# A minibinder for the PH domain of yeast sterol 3-beta-glucosyltransferase

A phenylalanine sits between a tyrosine and a proline in one loop of our target, the PH domain of *Saccharomyces cerevisiae* sterol 3-beta-glucosyltransferase. We began with a 74-residue minibinder and compared each candidate with the running best. Every structure and every effect on binding here was computed, not measured.

Target: SVKMSGNLNIRTKLIRSTRYWCVLKNHLFSMYTSSTELYFPVLTIDLREVQKIETQKHTLNGSATKTFKLYTDESTFKFNADSEFSAKSWVNALKKEQF

Starting binder: MSVEDLSDEELKERAIEKLKEKGEDAYEEYIKIGSKAGEPPKDISEEEKKERMLRSLSKGPPNRKYLKKILRLD

In silico complex, binder last:
Amino acid sequence: SVKMSGNLNIRTKLIRSTRYWCVLKNHLFSMYTSSTELYFPVLTIDLREVQKIETQKHTLNGSATKTFKLYTDESTFKFNADSEFSAKSWVNALKKEQF
Amino acid sequence: MSVEDLSDEELKERAIEKLKEKGEDAYEEYIKIGSKAGEPPKDISEEEKKERMLRSLSKGPPNRKYLKKILRLD
């Protein structure tokens, strides 16, 4: 069953983010263009292949804690949640499903 | 030229072309790679399924491991 779902903004270019409906199910973190089309993901990340999940702990402008990153051996994925609480909730859930 | 030398965008372009060539088999393999969080699409044509699959892949951020898995499909 789905462990967590919700909207996240995902960095797609240096200065551009796109908002996707993200779903955590089993070991898979999948992203969809809308919450009503949950069959054709735009991206799926197998969490067992993720080396590190971290939140950004400090910024000069004070908004850093809504951002988290997933590191793999070939790619880094950057996510912006709607709040610090949401970002922490996502990180906790993602870490639990790595195993 | 090895897939390791390709840029993220070149890998994405090749994965899209691979899926265009594979037809129905590629659609099923794409679904196996992705999360099946919802119900299968309703009565839509195989051509529309392929178009939706390609549009989703084209719009997504590049993931080199995922793109390489697509490139390895038979």

Mutations always refer to the binder.

## Helix 3 and the target's aromatic loop

The first candidate carried K59E in helix 3. The starting design had no reliable pose, so the lysine had no contacts to assign. With K59E in the binder, predicted affinity rose, and we kept it. The glutamate only grazed target Y20, too little to explain the gain.

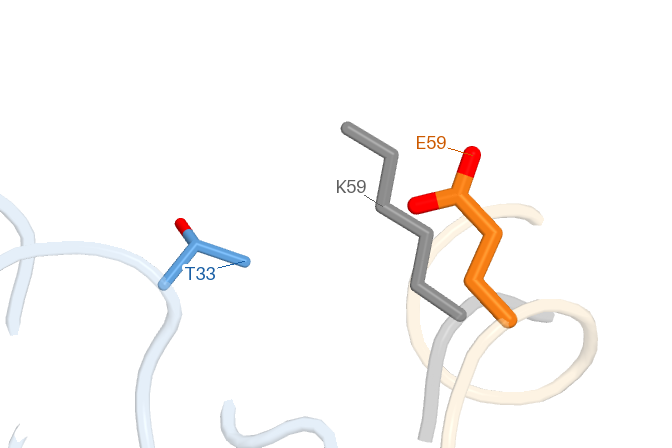
K59E near target T33, with the old side chain gray, the new one orange and the target blue. Each close-up shows one of several predicted models, with close polar atoms joined by dashes; only those that persist from model to model count as bonds in the text.

Next came R52K, P62Y and K69L together. R52 had packed on target F40, loop residue P62 had brushed target S75 and F77, and K69 in helix 4 had formed a salt bridge with target E49. The trio sharply reduced predicted binding and left no dependable pose. Losing the salt bridge may have mattered, but no single mutation could be blamed.

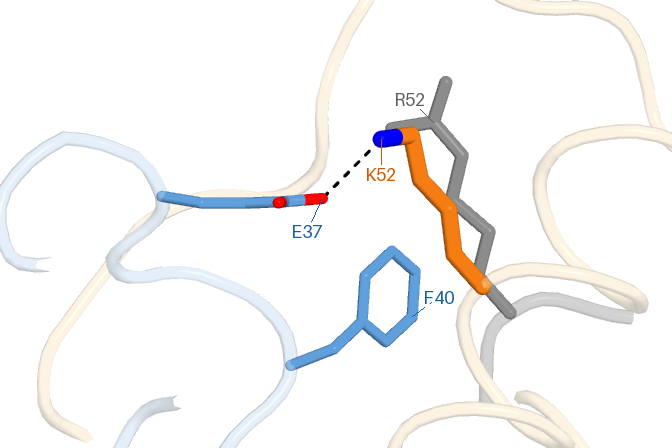
R52K beside target E37 and F40.

P40I replaced a loop proline that lightly touched target Y39. Against the running best, its modelled binding was far inferior. The pose became uncertain, perhaps because the proline ring had held the loop in shape.

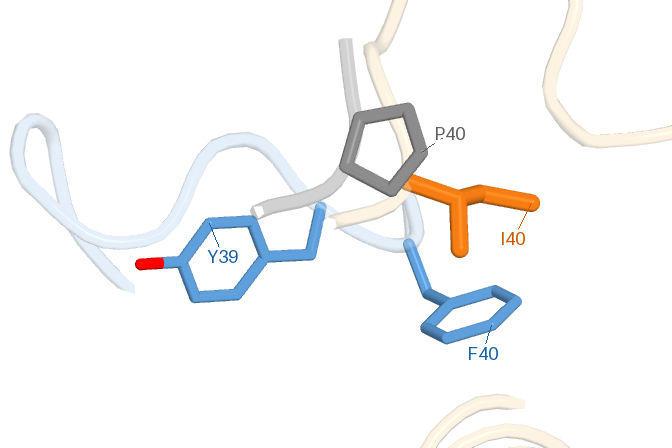
P40I with target Y39 and F40.

K36R, in the same loop, changed a lysine that just reached target K25. Honestly, it looked like an improvement in the prediction, and it was carried forward. The arginine packed on target Y39, although binder R64 lost a backbone hydrogen bond to target S75. A flat guanidinium group plausibly suited the aromatic ring.

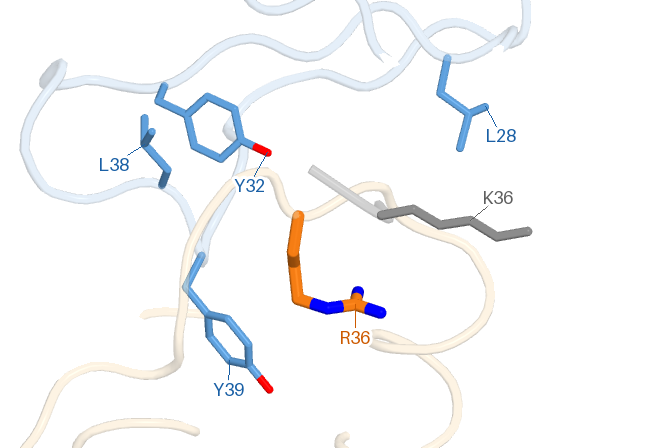
K36R among target L28, Y32, L38 and Y39.

## Helix 2 and the loop that follows

Y27D altered a helix 2 tyrosine with no consistent target contact. The change decreased predicted affinity. The aspartate and binder Y30 and I31 now packed on target F40, while binder S35, A37 and P41 lost their respective contacts with target Y32, L38 and F40. The binder seemed to have shifted at its loop's expense.

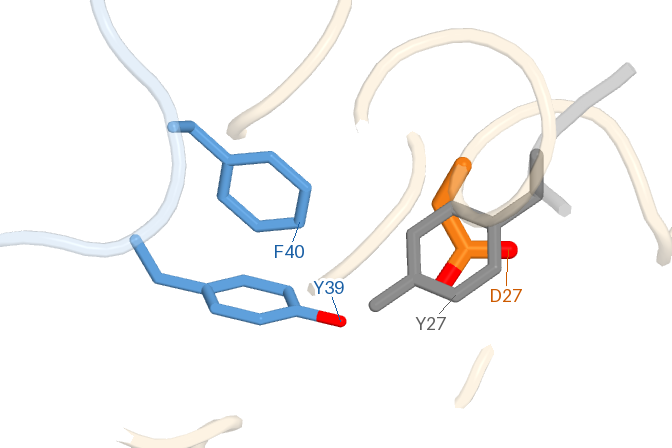
Y27D with target Y39 and F40.

G38V put a branched side chain on a loop glycine whose backbone hydrogen-bonded to that of target L38. This variant probably bound far less strongly, going by the model. No convincing pose remained, so the pairing may have needed glycine's small size or backbone freedom.

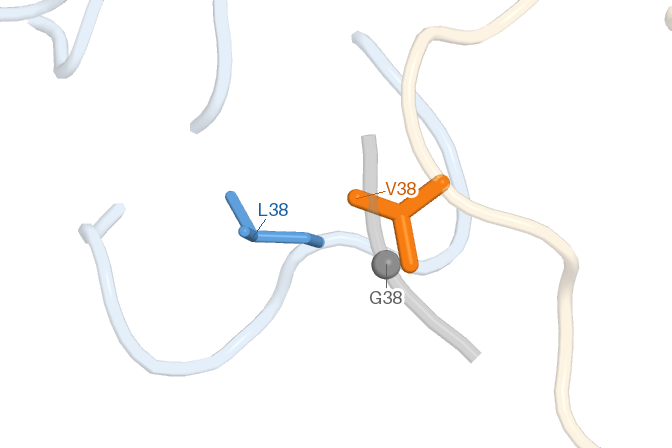
G38V next to target L38.

## Helix 3 and its flanking loops

One candidate combined S56A, S58A and N63D. In helix 3, S56 had hydrogen-bonded to the target's F40 backbone and packed on F40 and V42, while S58 had no steady partner. Loop residue N63 had hydrogen-bonded to the target's T44 backbone and packed on F77. With all three in, predicted affinity held about level, and none was kept.

A56 packed only on target V42, A58 stayed unengaged, and D63 lay against target L43 and F77. Both hydrogen bonds and the binder's K69 salt bridge disappeared, perhaps offset by new backbone hydrogen bonds from binder E59 to target Y20 and binder R64 to target S75.

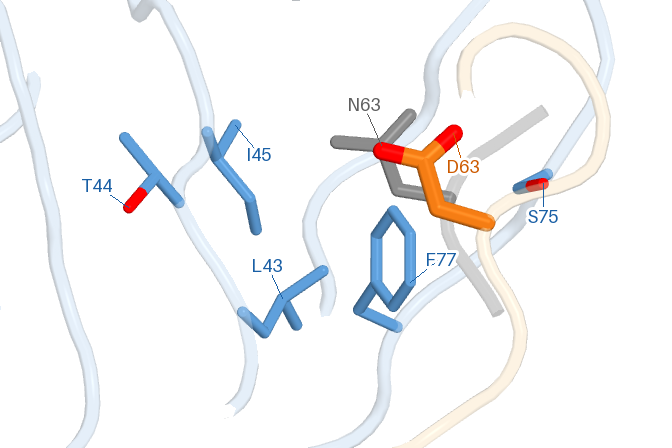
N63D amid target L43, T44, I45, S75 and F77.

S56A returned with Y27F and S35G. S56 had the contacts just described, Y27 had no steady ones, and S35 packed on target L28 and made a backbone hydrogen bond to target Y32. Together they boosted predicted binding and became the running best. F27 stayed unengaged, G35 skimmed target L28, S30, Y32 and T44, and A56 packed on target F40 and V42. Smaller side chains may have allowed a closer fit, but the credit could not be divided.

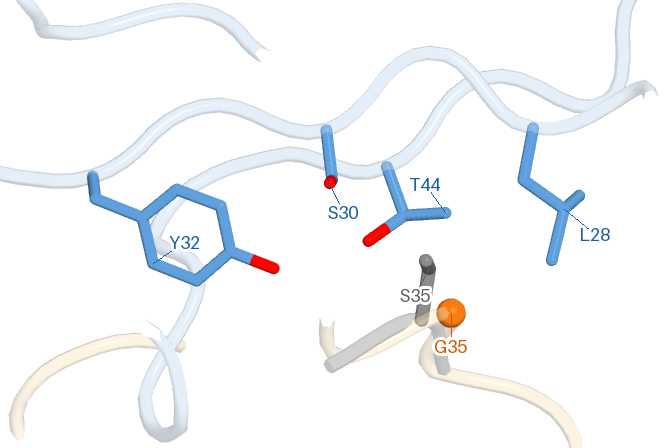
S35G facing target L28, S30, Y32 and T44.

N63D was then tried alone, replacing the asparagine that held the target's T44 backbone and touched F77. Its computed binding was about indistinguishable from the running best, so it was set aside. The aspartate packed on target L43 and F77 and hydrogen-bonded to S75, possibly compensating for the lost T44 bond.

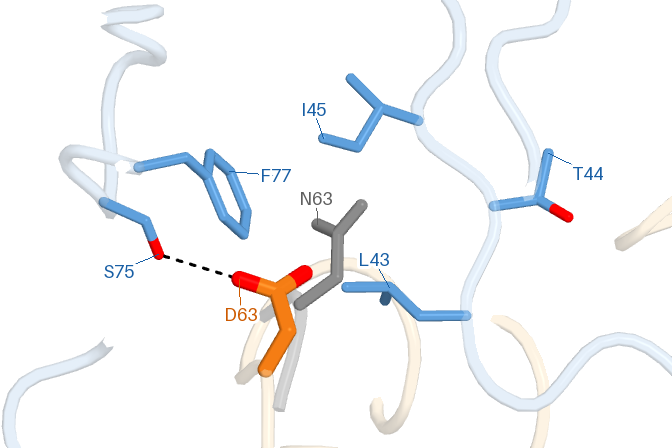
N63D alongside target L43, T44, I45, S75 and F77.

A56F enlarged the alanine resting on target F40 and V42. Frankly, the model made it look like a step backward. The ring kept both contacts and reached target T33, but binder M53 left target Y39 and binder K65 lost its backbone bond to target E74. The bulk probably displaced neighbouring parts of the interface.

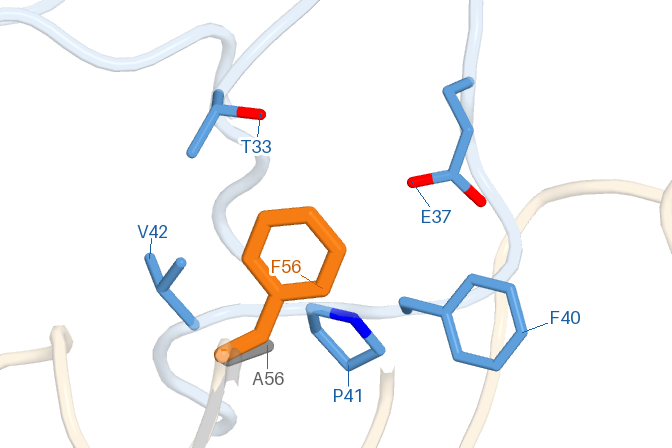
A56F with target T33, E37, F40, P41 and V42.

A37S, K49R and P61E arrived together. A37 had packed on target V23, Y32 and L38, with backbone hydrogen bonds to the latter two. K49 in helix 3 had lain on target F40, and loop residue P61 on target T12 and L43. The combination greatly decreased predicted affinity.

S37 kept the backbone bonds and added a hydrogen bond to target Y32, but lost the packing. R49 stayed on target F40, and E61 kept its neighbours while hydrogen-bonding to target T12. Polar groups may have suited these nonpolar contacts poorly, though no mutation was isolated.

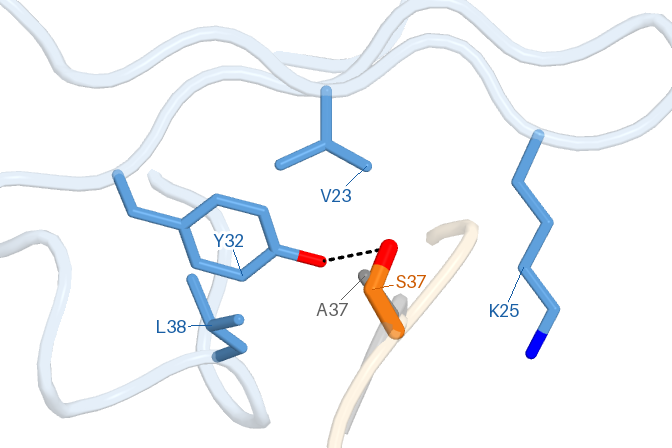
A37S among target V23, K25, Y32 and L38.

P62V swapped a proline that hardly reached target F77. The variant was predicted to bind about as strongly, and was not kept. The valine merely brushed target L43 and F77, suggesting a peripheral position.

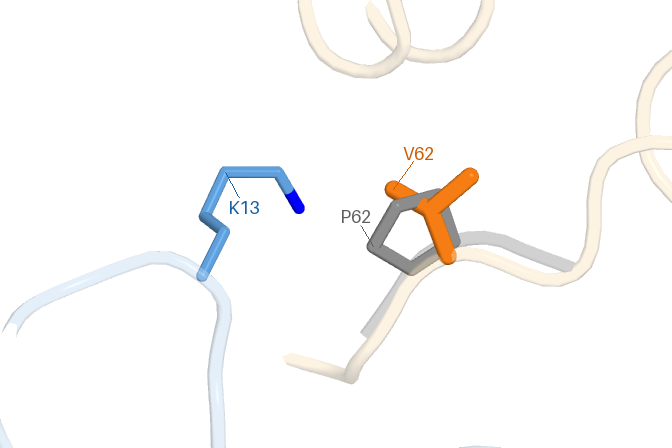
P62V near target K13.

## Around target Y39

P41Y replaced a binder loop proline packed on both target Y39 and F40. Once the tyrosine went in, predicted affinity fell steeply. The model found no trustworthy pose, and the compact proline had likely supplied both fit and loop rigidity.

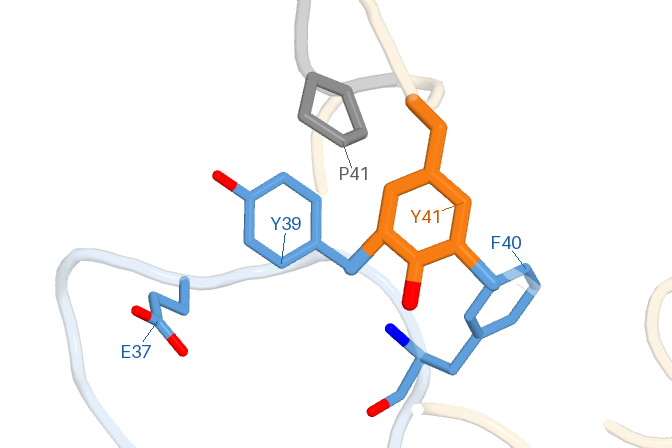
P41Y beside target E37, Y39 and F40.

R36K restored lysine where arginine lay on target Y39. In this binder, it strongly reduced modelled binding. The lysine still packed on that tyrosine, but binder M53 no longer did, and new contacts from binder Y30 and N63 evidently did not compensate. Both directions of the swap thus favored arginine, perhaps for its broader face.

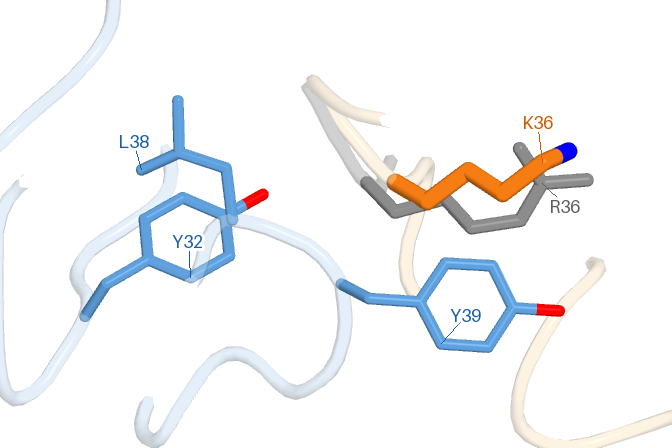
R36K with target Y32, L38 and Y39.

E39P changed a loop glutamate at the edge of target Y39. Its predicted binding proved comparable to that of the running best, which stayed in place. The proline touched the tyrosine just as lightly, so this side chain seemed to contribute little.

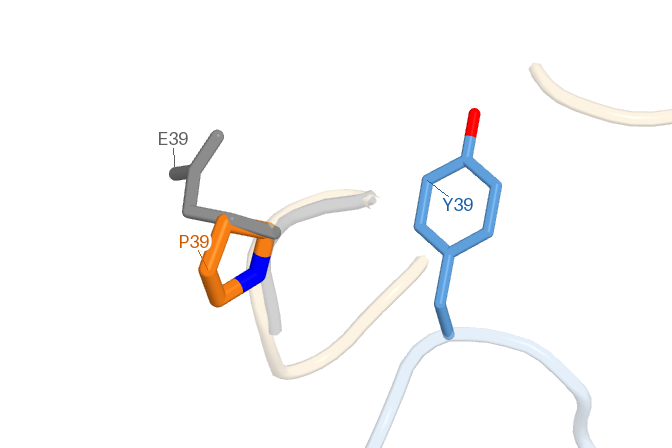
E39P next to target Y39.

## Helix 4 and the loop before it

Y66L trimmed a helix 4 tyrosine that scarcely met target T44. In the model it looked like an improvement, and we adopted it. The leucine was equally marginal, but binder R64 gained a salt bridge to target E74 and binder K68 packed on that glutamate, while binder K65 lost its backbone bond there. The benefit was probably indirect, through a resettling of helix 4.

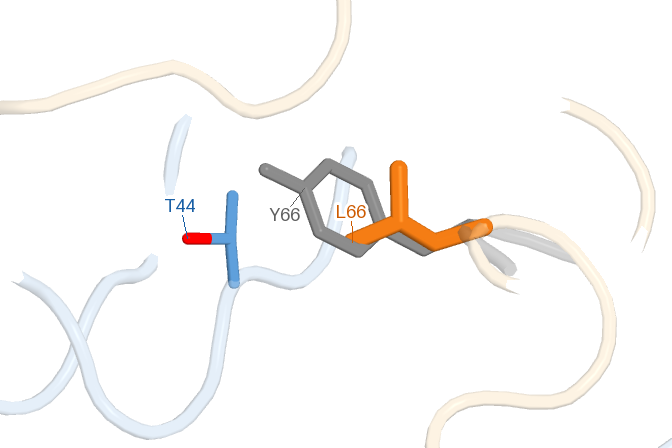
Y66L near target T44.

N63D was tried on this background, where the asparagine still bonded to the target's T44 backbone and packed on F77. Here the change greatly decreased predicted affinity. The aspartate lay on target L43 and F77 with neither the T44 nor the S75 bond. The binder also lost R36's hydrogen bond to the target Y39 backbone, A37's packing on target L38 and R64's salt bridge. Since N63D had been tolerated before Y66L, its cost apparently depended on the arrangement around helix 4.

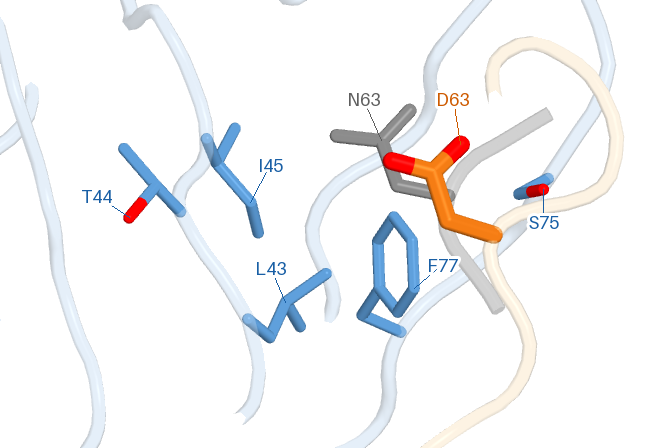
N63D surrounded by target L43, T44, I45, S75 and F77.

## What the target wants

The best design carried Y27F, S35G, K36R, S56A, K59E and Y66L. It had a confidently modelled interface and far better predicted binding than the start.

Final binder: MSVEDLSDEELKERAIEKLKEKGEDAFEEYIKIGGRAGEPPKDISEEEKKERMLRALSEGPPNRKLLKKILRLD

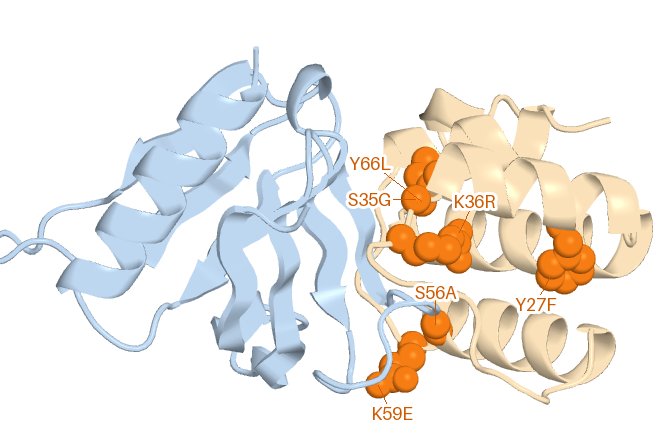
The final complex, with the target pale blue, the binder pale orange and side chains that differ from the start as orange spheres.

The predictions favored enclosing target Y39 and F40. Binder R36, P40, P41 and M53 covered the tyrosine, while P41, I44, K49, R52, M53 and A56 surrounded the phenylalanine. The best-supported choices were arginine at binder position 36, glycine at 38 for backbone pairing with target L38, prolines at 40 and 41, and a small residue at 56. Alanine at 37 fitted against target V23, Y32 and L38, though it was never tested alone.

Beyond that patch, the models favored asparagine at binder 63 for the target's T44 backbone, leucine over tyrosine at 66, and glutamate over lysine at 59. Basic side chains met the target's acids: binder R52 paired with E37, R64 and K68 with E74, K65 with D73, and K69 with E49. Binder positions 39 and 62 tolerated the swaps tried alone. The predictions argued against bulk at 38, 41 or 56, isoleucine at 40, and aspartate at 27 or, in the final setting, at 63.